# Minibinder design against a DUF1858 domain-containing protein

A phenylalanine on a surface loop marked the binding site of the target, a DUF1858 domain-containing protein from a Candidatus Woesearchaeota archaeon. The binder was a 93-residue helical minibinder. All structures and binding outcomes here were computed predictions, not measurements.

Target sequence: MKAIRKDMMIGEAISVNPAVADVLLDRGIHCIGCGGMTFETLEQGLKAHGVRGGQIDKIVEEINKPKALVITTSAEDIISGMMKKKNYKYLRLEEKDKKIKLVLEGKKKKNDKEIKEKGIKVIFDKKYAKKFKNIMIDYSAGAGGFTIK

Starting binder: SRERLVRILFELFREFRRAAEEYLEKNPEKVPEFFKDDNMLKVFDFYLIQRLRERGFSEEEIREMQEVQRENLEELRRLGRELERRVRRRLRR

Co-folded model of the target and the binder:
């Protein structure tokens, strides 16, 4: 996954790494006029909301750190709603046709590894432990729905 | 209504295209990446959600608009390709 930079347009940074949107949300950057912020740089948007230059650099470093599993807020909202509506307790990751697939399930299997992200219990057969690393699950209507990077 | 949401979607996409064109004229080196794959539409995702919140749309209404957006992806892509051609033509001067 390409590293984001503070001189990227905010919309570009979100396209490259959807976790950028979560960081902006966590810092309360969701005010009136945020549509215009789309074309500001990440640095300018953060500075406009009181984030100091040294903090900006640390934020960019944290976003760029490899993480085993990320579920964006957008994806979490959709997944949680589906799990609650159908009474599923787990989100399974599996491989089909060389792609990672998301499957809602009610029970774990004997060989499942479980991790928790944003309150969602994610399971997969432990034989995939090396293969399922650095996964980002996002939801983007512009990309046609769920995306897995 | 669904028809109202379609009209609003394309209204906001026209606004987005004008803003994007202005940005890209000032930042021509960004043009290749901006139009690569579905990047422009992912940027529009963020723009759309923020504009709808500014207009007082509920989160339920925003989710309904996201469905409308998915249903109209081919037309949005076509209009995005038109934007790309217009931007590249302007920058050749």
């Amino acid at each position: 996954m390409k590293a984001i930079r503070k001189d990227m347009m905010i919309g570009e940074a979100i396209s490259v790494n959807p976790a950028v949107a979560d960081v902006l949300l966590d810092r309360g950057i969701h005010c009136i006029g945020c549509g215009g912020m789309t074309f500001e740089t990440l640095e300018q948007g953060l500075k406009a909301h009181g984030v100091r230059g040294g903090q900006i650099d640390k934020i960019v470093e944290e976003i760029n750190k490899p993480k085993a599993l990320v579920i964006t807020t957008s994806a979490e909202d959709i997944i949680s709603g589906m799990m609650k509506k159908k009474n599923y307790k787990y989100l399974r990751l599996e491989e089909k046709d060389k792609k990672i697939k998301l499957v809602l399930e009610g029970k774990k299997k004997k060989n499942d590894k479980e991790i928790k992200e944003k309150g969602i219990k994610v399971i997969f057969d432990k034989k995939y432990a090396k293969k399922f690393k650095n996964i980002m699950i996002d939801y983007s209507a512009g990309a046609g729905g769920f995306t897995i990077k | 209504s669904r028809e109202r949401l379609v009209r609003i979607l394309f209204e906001l996409f026209r606004e987005f295209r004008r803003a994007a064109e202005e940005y890209l004229e000032k930042n021509p080196e960004k043009v290749p990446e901006f139009f690569k794959d579905d990047n422009m539409l992912k940027v529009f995702d963020f723009y759309l959600i923020q504009r709808l919140r500014e207009r007082g749309f509920s989160e339920e209404e925003i989710r309904e608009m996201q469905e409308v957006q998915r249903e109209n992806l081919e037309e949005l892509r076509r209009l995005g390709r038109e934007l790309e051609r217009r931007v590249r033509r302007r920058l050749r001067r």

Initially, binder helix 1 surrounded that phenylalanine, target Phe39, and helix 2 met target Met9 and Glu12. Helix 3 ran across the site, while helix 4 lay against the target segment from Tyr139 to Gly144. Each design made replacements in the reference, meaning the best binder so far, and was compared with it.

Design 1. With p.Asp45Phe, p.Phe46Trp and p.Glu54Met in helix 3, the binder's predicted hold loosened greatly. Binder Asp45 had hydrogen-bonded to target Ser140 and nearby backbone, Phe46 had rested on target Ile10, Ile14 and Thr38, and Glu54 had bonded to target Gly35's backbone. The variant could not be placed reliably, so lost hydrogen bonds and crowding were only possible causes. The starting binder remained the reference.

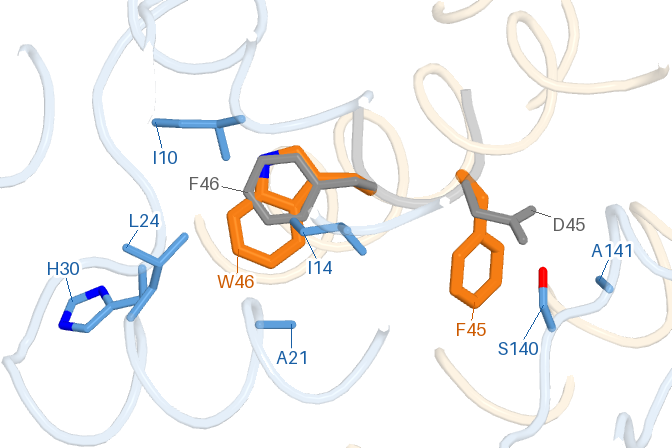
Replacements p.Phe46Trp and p.Asp45Phe near target Ile10, Ile14 and Ser140, with old side chains gray, new ones orange and target residues blue. Dashes in these pictures mark polar contacts in a single prediction; the text counts only contacts that most of the models share.

Design 2. Taken as a whole, the helix 3 variant p.Leu41Tyr, p.Lys42Ile and p.Val43Ala was predicted to bind more tightly, and became the reference. Binder Ile42 kept target Ser15 and added Ile14 and Ala143, plausibly helping by substituting nonpolar packing for a positive charge near target Lys149. Binder Tyr41 still touched target Gly142, while Ala43 kept target Gly11 but lost Met9.

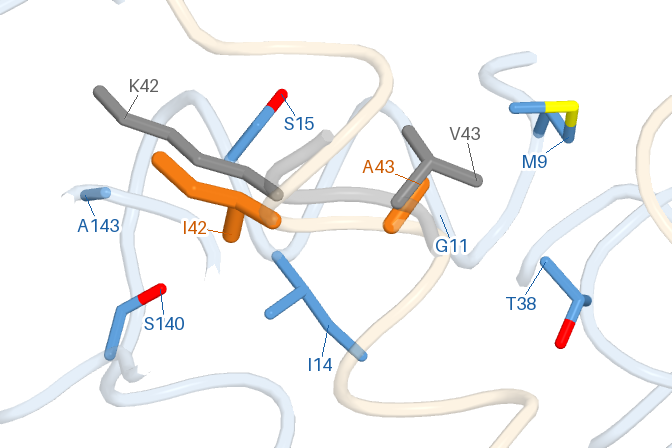
Replacements p.Lys42Ile and p.Val43Ala with target Gly11, Ile14, Ser15 and Ala143.

Design 3. Together, p.Glu33Gly in helix 2 and p.Phe46Tyr in helix 3 disfavored modelled binding and were dropped. Binder Gly33 gave up a salt bridge to target Lys2. Binder Tyr46 kept target Ile14 and gained Ala21 but left Ile10, Leu24 and Thr38, suggesting that a hydroxyl suited this largely nonpolar patch poorly.

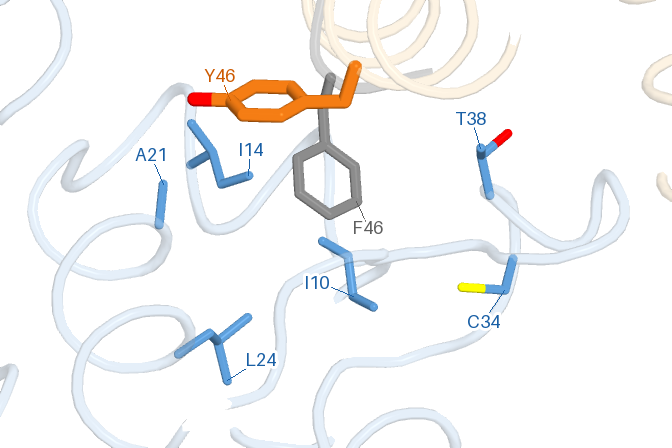
Replacement p.Phe46Tyr among target Ile10, Ile14, Ala21 and Leu24.

Design 4. Where p.Ala19Leu, p.Tyr47Ile and p.Arg70Leu were made, predicted affinity climbed, and all three were carried forward. Binder Leu19 in helix 1 still met target Phe39, and Ile47 in helix 3 still met target Thr38. In helix 4, binder Leu70 lost a hydrogen bond to target Tyr139 but covered Gly144 as well as Ala141. A closer nonpolar fit may have outweighed that loss.

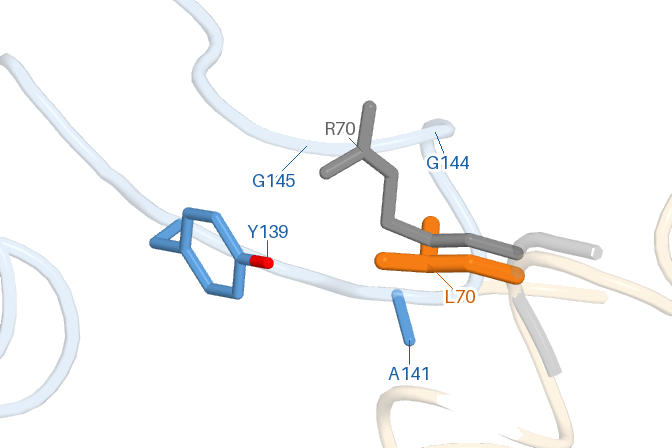
Replacement p.Arg70Leu beside target Tyr139, Ala141 and Gly144.

Design 5. Per the model, p.Glu33Lys with p.Leu73Gln in helix 4 probably lowered affinity sharply, so the reference stood. Binder Lys33 exchanged a salt bridge to target Lys2 for one to Glu12, but approached the positive target Arg5. Binder position 73 only grazed the target with either side chain. These contacts did not explain so large a drop.

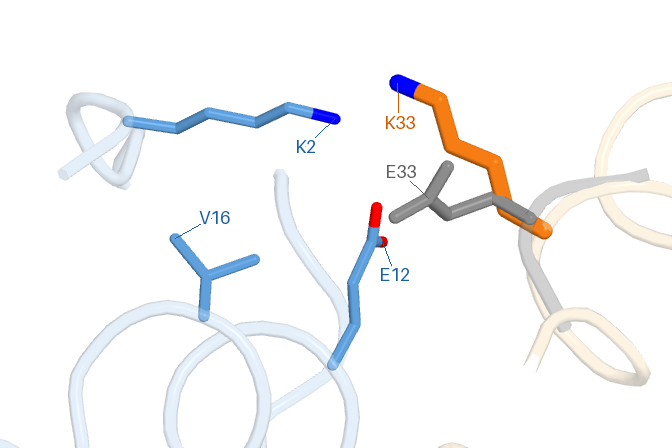
Replacement p.Glu33Lys near target Lys2, Glu12 and Val16.

Design 6. With p.Glu54Phe and the helix 4 replacement p.Gln69Lys, the computed hold weakened greatly, and neither was kept. In the reference, binder Glu54 lay against target Cys31 and binder Gln69 against target Ala141. No dependable arrangement emerged for the variant, leaving the effects of the added ring and positive charge unresolved.

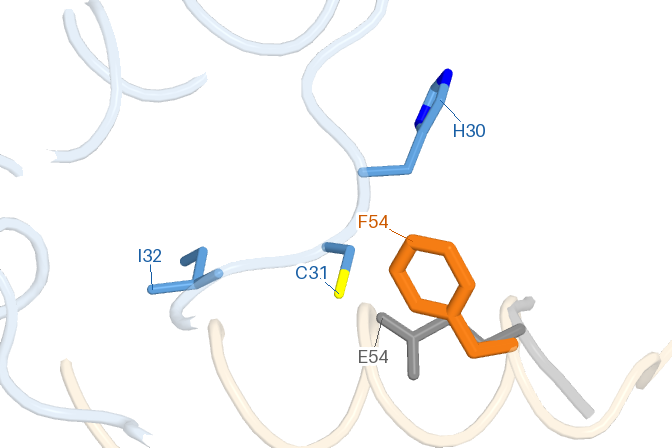
Replacement p.Glu54Phe, overlaid on the earlier design's pose, with target His30, Cys31 and Ile32.

Design 7. The variant combining p.Ala20Leu and p.Leu19Met in helix 1 with p.Leu70Phe was expected to bind far less tightly, and was set aside. Binder Met19 and Leu20 both retained target Phe39, with the methionine also reaching target Gly36 and Met37. Binder Phe70 kept target Gly144 but lost Ala141. The larger side chains may have fitted poorly despite their added reach.

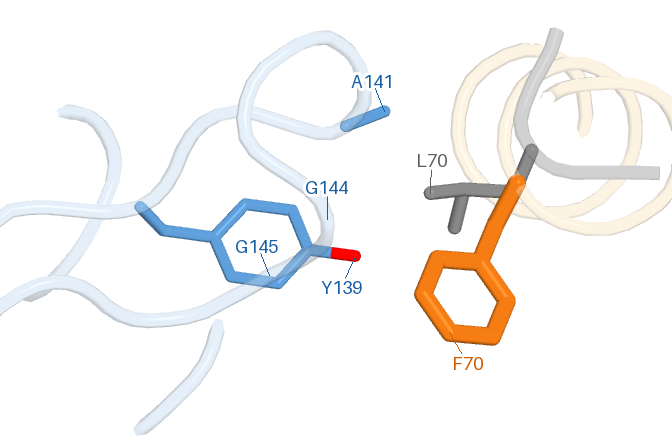
Replacement p.Leu70Phe beside target Tyr139, Ala141 and Gly144.

Design 8. Within the binding region, p.Ala20Leu, p.Asp38Ile and p.Glu54Asn strongly disfavored predicted binding and were discarded. The original residues had touched target Phe39, Ala143 and Cys31, respectively, with binder Asp38 reaching from a loop. The new geometry was too uncertain to interpret, although this second loss involving binder Leu20 hinted at limited room there.

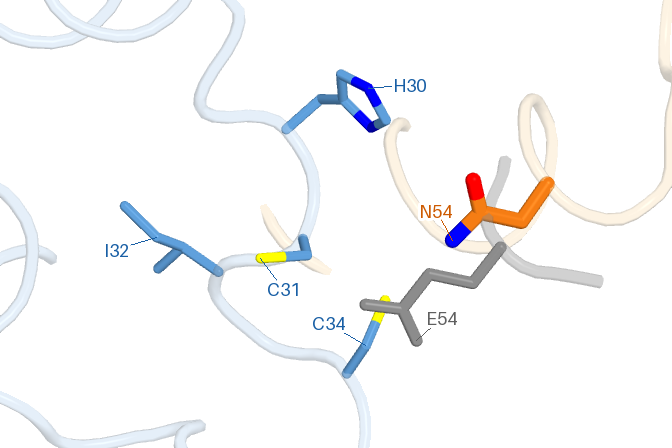
Replacement p.Glu54Asn near target His30, Cys31, Ile32 and Cys34.

Design 9. Where p.Ala43Leu in helix 3 and p.Glu59Arg in helix 4 were made, computed affinity rose, giving a new reference. Binder Leu43 extended beyond target Gly11 to Ile10 and Phe39. Binder Arg59 formed a salt bridge with target Asp77, whereas the glutamate had no lasting partner. Hydrophobic burial, charge pairing or both could have produced the gain.

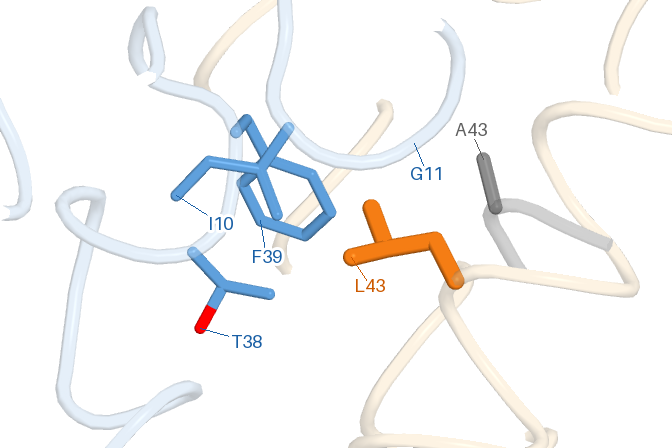
Replacement p.Ala43Leu among target Ile10, Gly11, Thr38 and Phe39.

Design 10. Per the model, p.Val6Glu in helix 1 and p.Ile42Arg probably lowered affinity, and the reference stayed. Binder position 6 had no stable target contact either way. Binder Arg42 kept target Ile14 and Ser15 and gained a salt bridge to Asp138, but lost Ala143. As with the earlier lysine, a long charged side chain seemed less suitable than isoleucine.

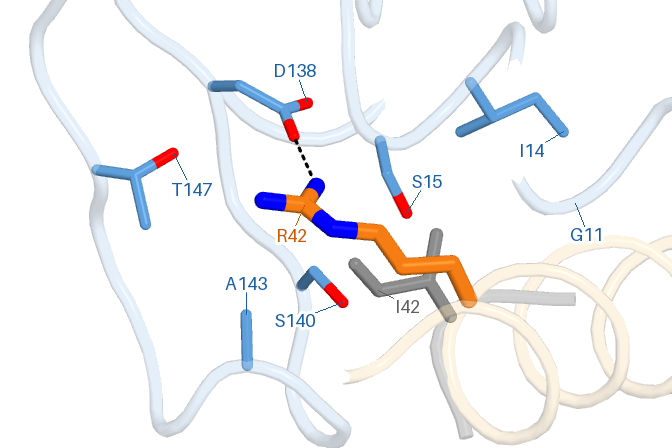
Replacement p.Ile42Arg with target Ile14, Ser15, Asp138 and Ala143.

Design 11. With p.Tyr41Arg and p.Gln50Ile in helix 3, the predicted hold loosened, so both were dropped. Binder Arg41 still touched target Gly142, and binder Ile50 kept target Leu25 and His30 while adding Ile32. The contacts offered no clear reason for the decline.

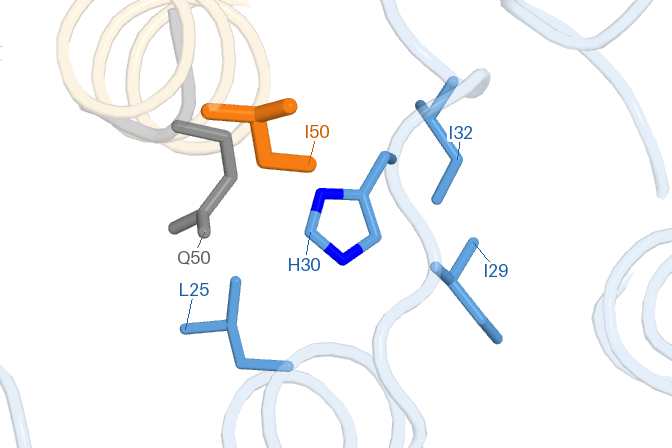
Replacement p.Gln50Ile near target Leu25, His30 and Ile32.

Design 12. Taken together, p.Leu43Val, p.Arg53Lys and p.Arg63Leu were predicted to give far weaker binding, and were not kept. In helix 3, binder Val43 fell short of target Ile10 and Phe39, and Lys53 lost the salt bridge to target Asp77. In helix 4, binder Leu63 touched target Ile78 but could not hydrogen-bond to the backbone of target Asp77 as arginine had. Any of these losses could have mattered.

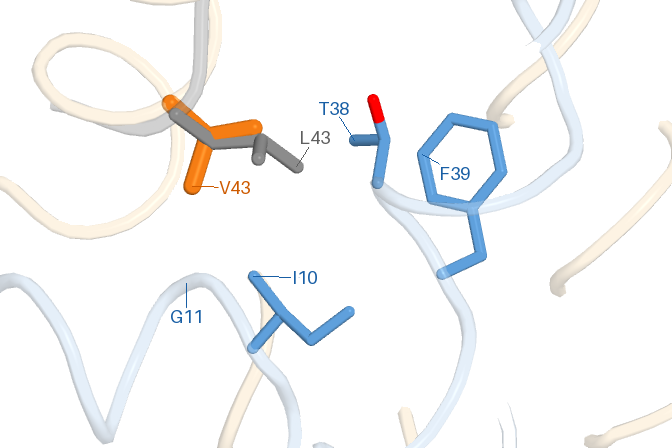
Replacement p.Leu43Val among target Ile10, Gly11, Thr38 and Phe39.

Design 13. The replacements p.Tyr41Leu, p.Glu54Arg and p.Gln66Asn had a roughly neutral influence on modelled binding, leaving the reference unchanged. Binder Leu41 kept target Gly142, and Arg54 stayed against target His30 without the former hydrogen bond. The shorter binder Asn66, in helix 4, retained target Tyr139 but lost Ile78. These differences were apparently minor or offset one another.

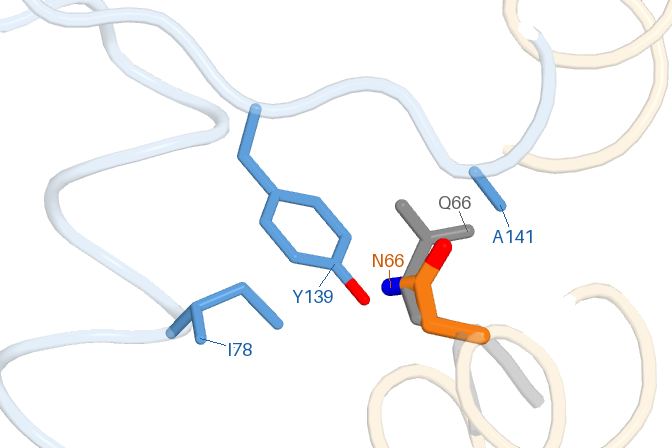
Replacement p.Gln66Asn beside target Ile78, Tyr139 and Ala141.

Design 14. Where p.Arg59Phe, p.Arg63Lys and p.Glu67Ser were made in helix 4, predicted affinity fell steeply, and the reference stood. Binder Phe59 touched target Asp77 without pairing with its charge. Binder Lys63 traded a hydrogen bond to that residue's backbone for a salt bridge, apparently an inadequate substitute for the arginines. Binder position 67 had no persistent target partner before or after.

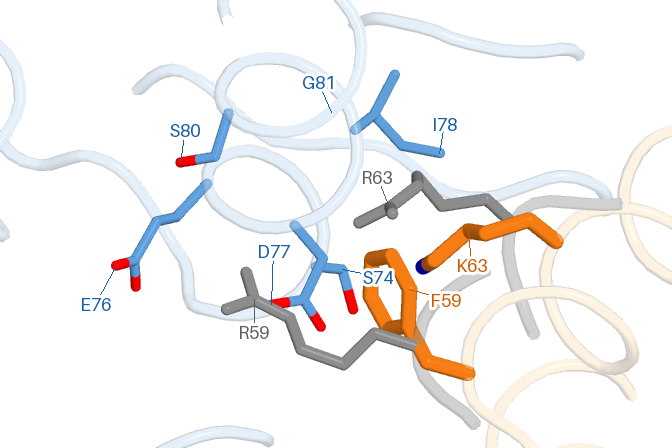
Replacements p.Arg63Lys and p.Arg59Phe near target Asp77, Ile78 and Gly81.

Design 15. Per the model, p.Leu19Val, p.Ala20Glu and p.Glu54Asp probably cut affinity severely, and were discarded. Binder Val19 and Glu20 left target Phe39 for target Gly36 and Met37, respectively. The shorter binder Asp54 lost target His30, and contacts with target Met9 and Glu12 disappeared elsewhere. Placing a charge in the nonpolar cluster around target Phe39 may have shifted the interface.

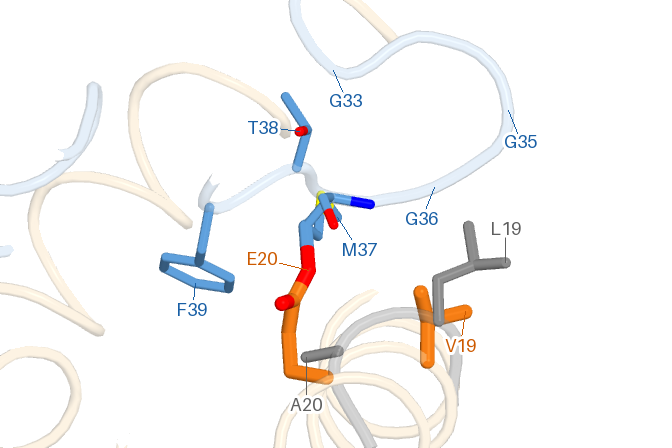
Replacements p.Ala20Glu and p.Leu19Val with target Gly36, Met37 and Phe39.

Design 16. With p.Phe16Asn and p.Tyr23Phe in helix 1, plus p.Arg63His, the computed hold loosened greatly, and none was retained. Binder Asn16 scarcely reached target Phe39, while Phe23 lacked the hydroxyl that had bonded to that residue's backbone. Binder His63 hydrogen-bonded to target Asp77 but moved from target Gly81 to Ile78. Poorer enclosure of the target's ring was a plausible contributor.

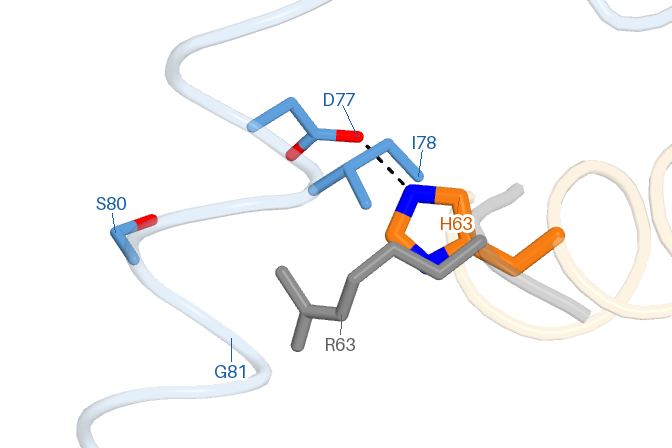
Replacement p.Arg63His near target Asp77, Ile78 and Gly81.

Design 9 was the best overall, with a confidently modelled interface and far better predicted binding than the starting binder. Relative to the start, it carried p.Ala19Leu, p.Leu41Tyr, p.Lys42Ile, p.Val43Leu, p.Tyr47Ile, p.Glu59Arg and p.Arg70Leu.

Final binder: SRERLVRILFELFREFRRLAEEYLEKNPEKVPEFFKDDNMYILFDFILIQRLRERGFSREEIREMQEVQLENLEELRRLGRELERRVRRRLRR

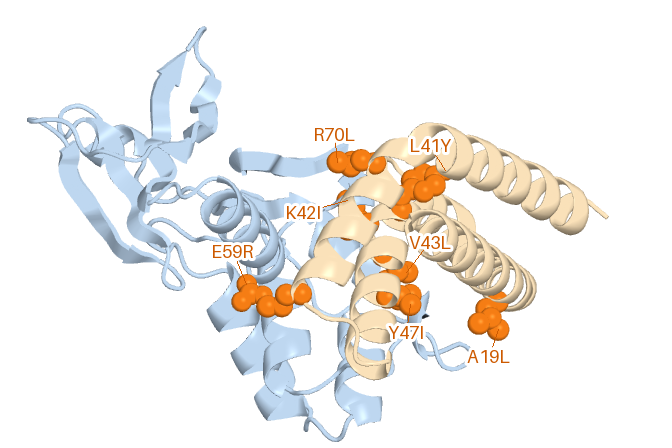
The whole final complex, with the target pale blue, the binder pale orange and side chains that differ from the start as orange spheres.

Because replacements always came in groups, preferences at single positions remained inferences. The predictions favored enclosing target Phe39 with binder aromatics at 16, 23 and 34, leucines at 19 and 43, and a small alanine at 20. They also favored nonpolar binder residues across the rest of the site: Ile42 and Phe46 around target Ile14, Ile47 on target Thr38, and Leu70 against target Ala141 and Gly144. The preferred polar contacts joined binder Asp45 to target Ser140 and binder arginines at 53, 59 and 63 to target Asp77.

The predictions disfavored designs with bulk or charge at binder position 20, a positive charge at 42, larger rings at 46, or substitutes for those arginines. At binder position 54, glutamate or arginine appeared acceptable, whereas methionine, phenylalanine, asparagine and aspartate each accompanied a large loss in predicted affinity.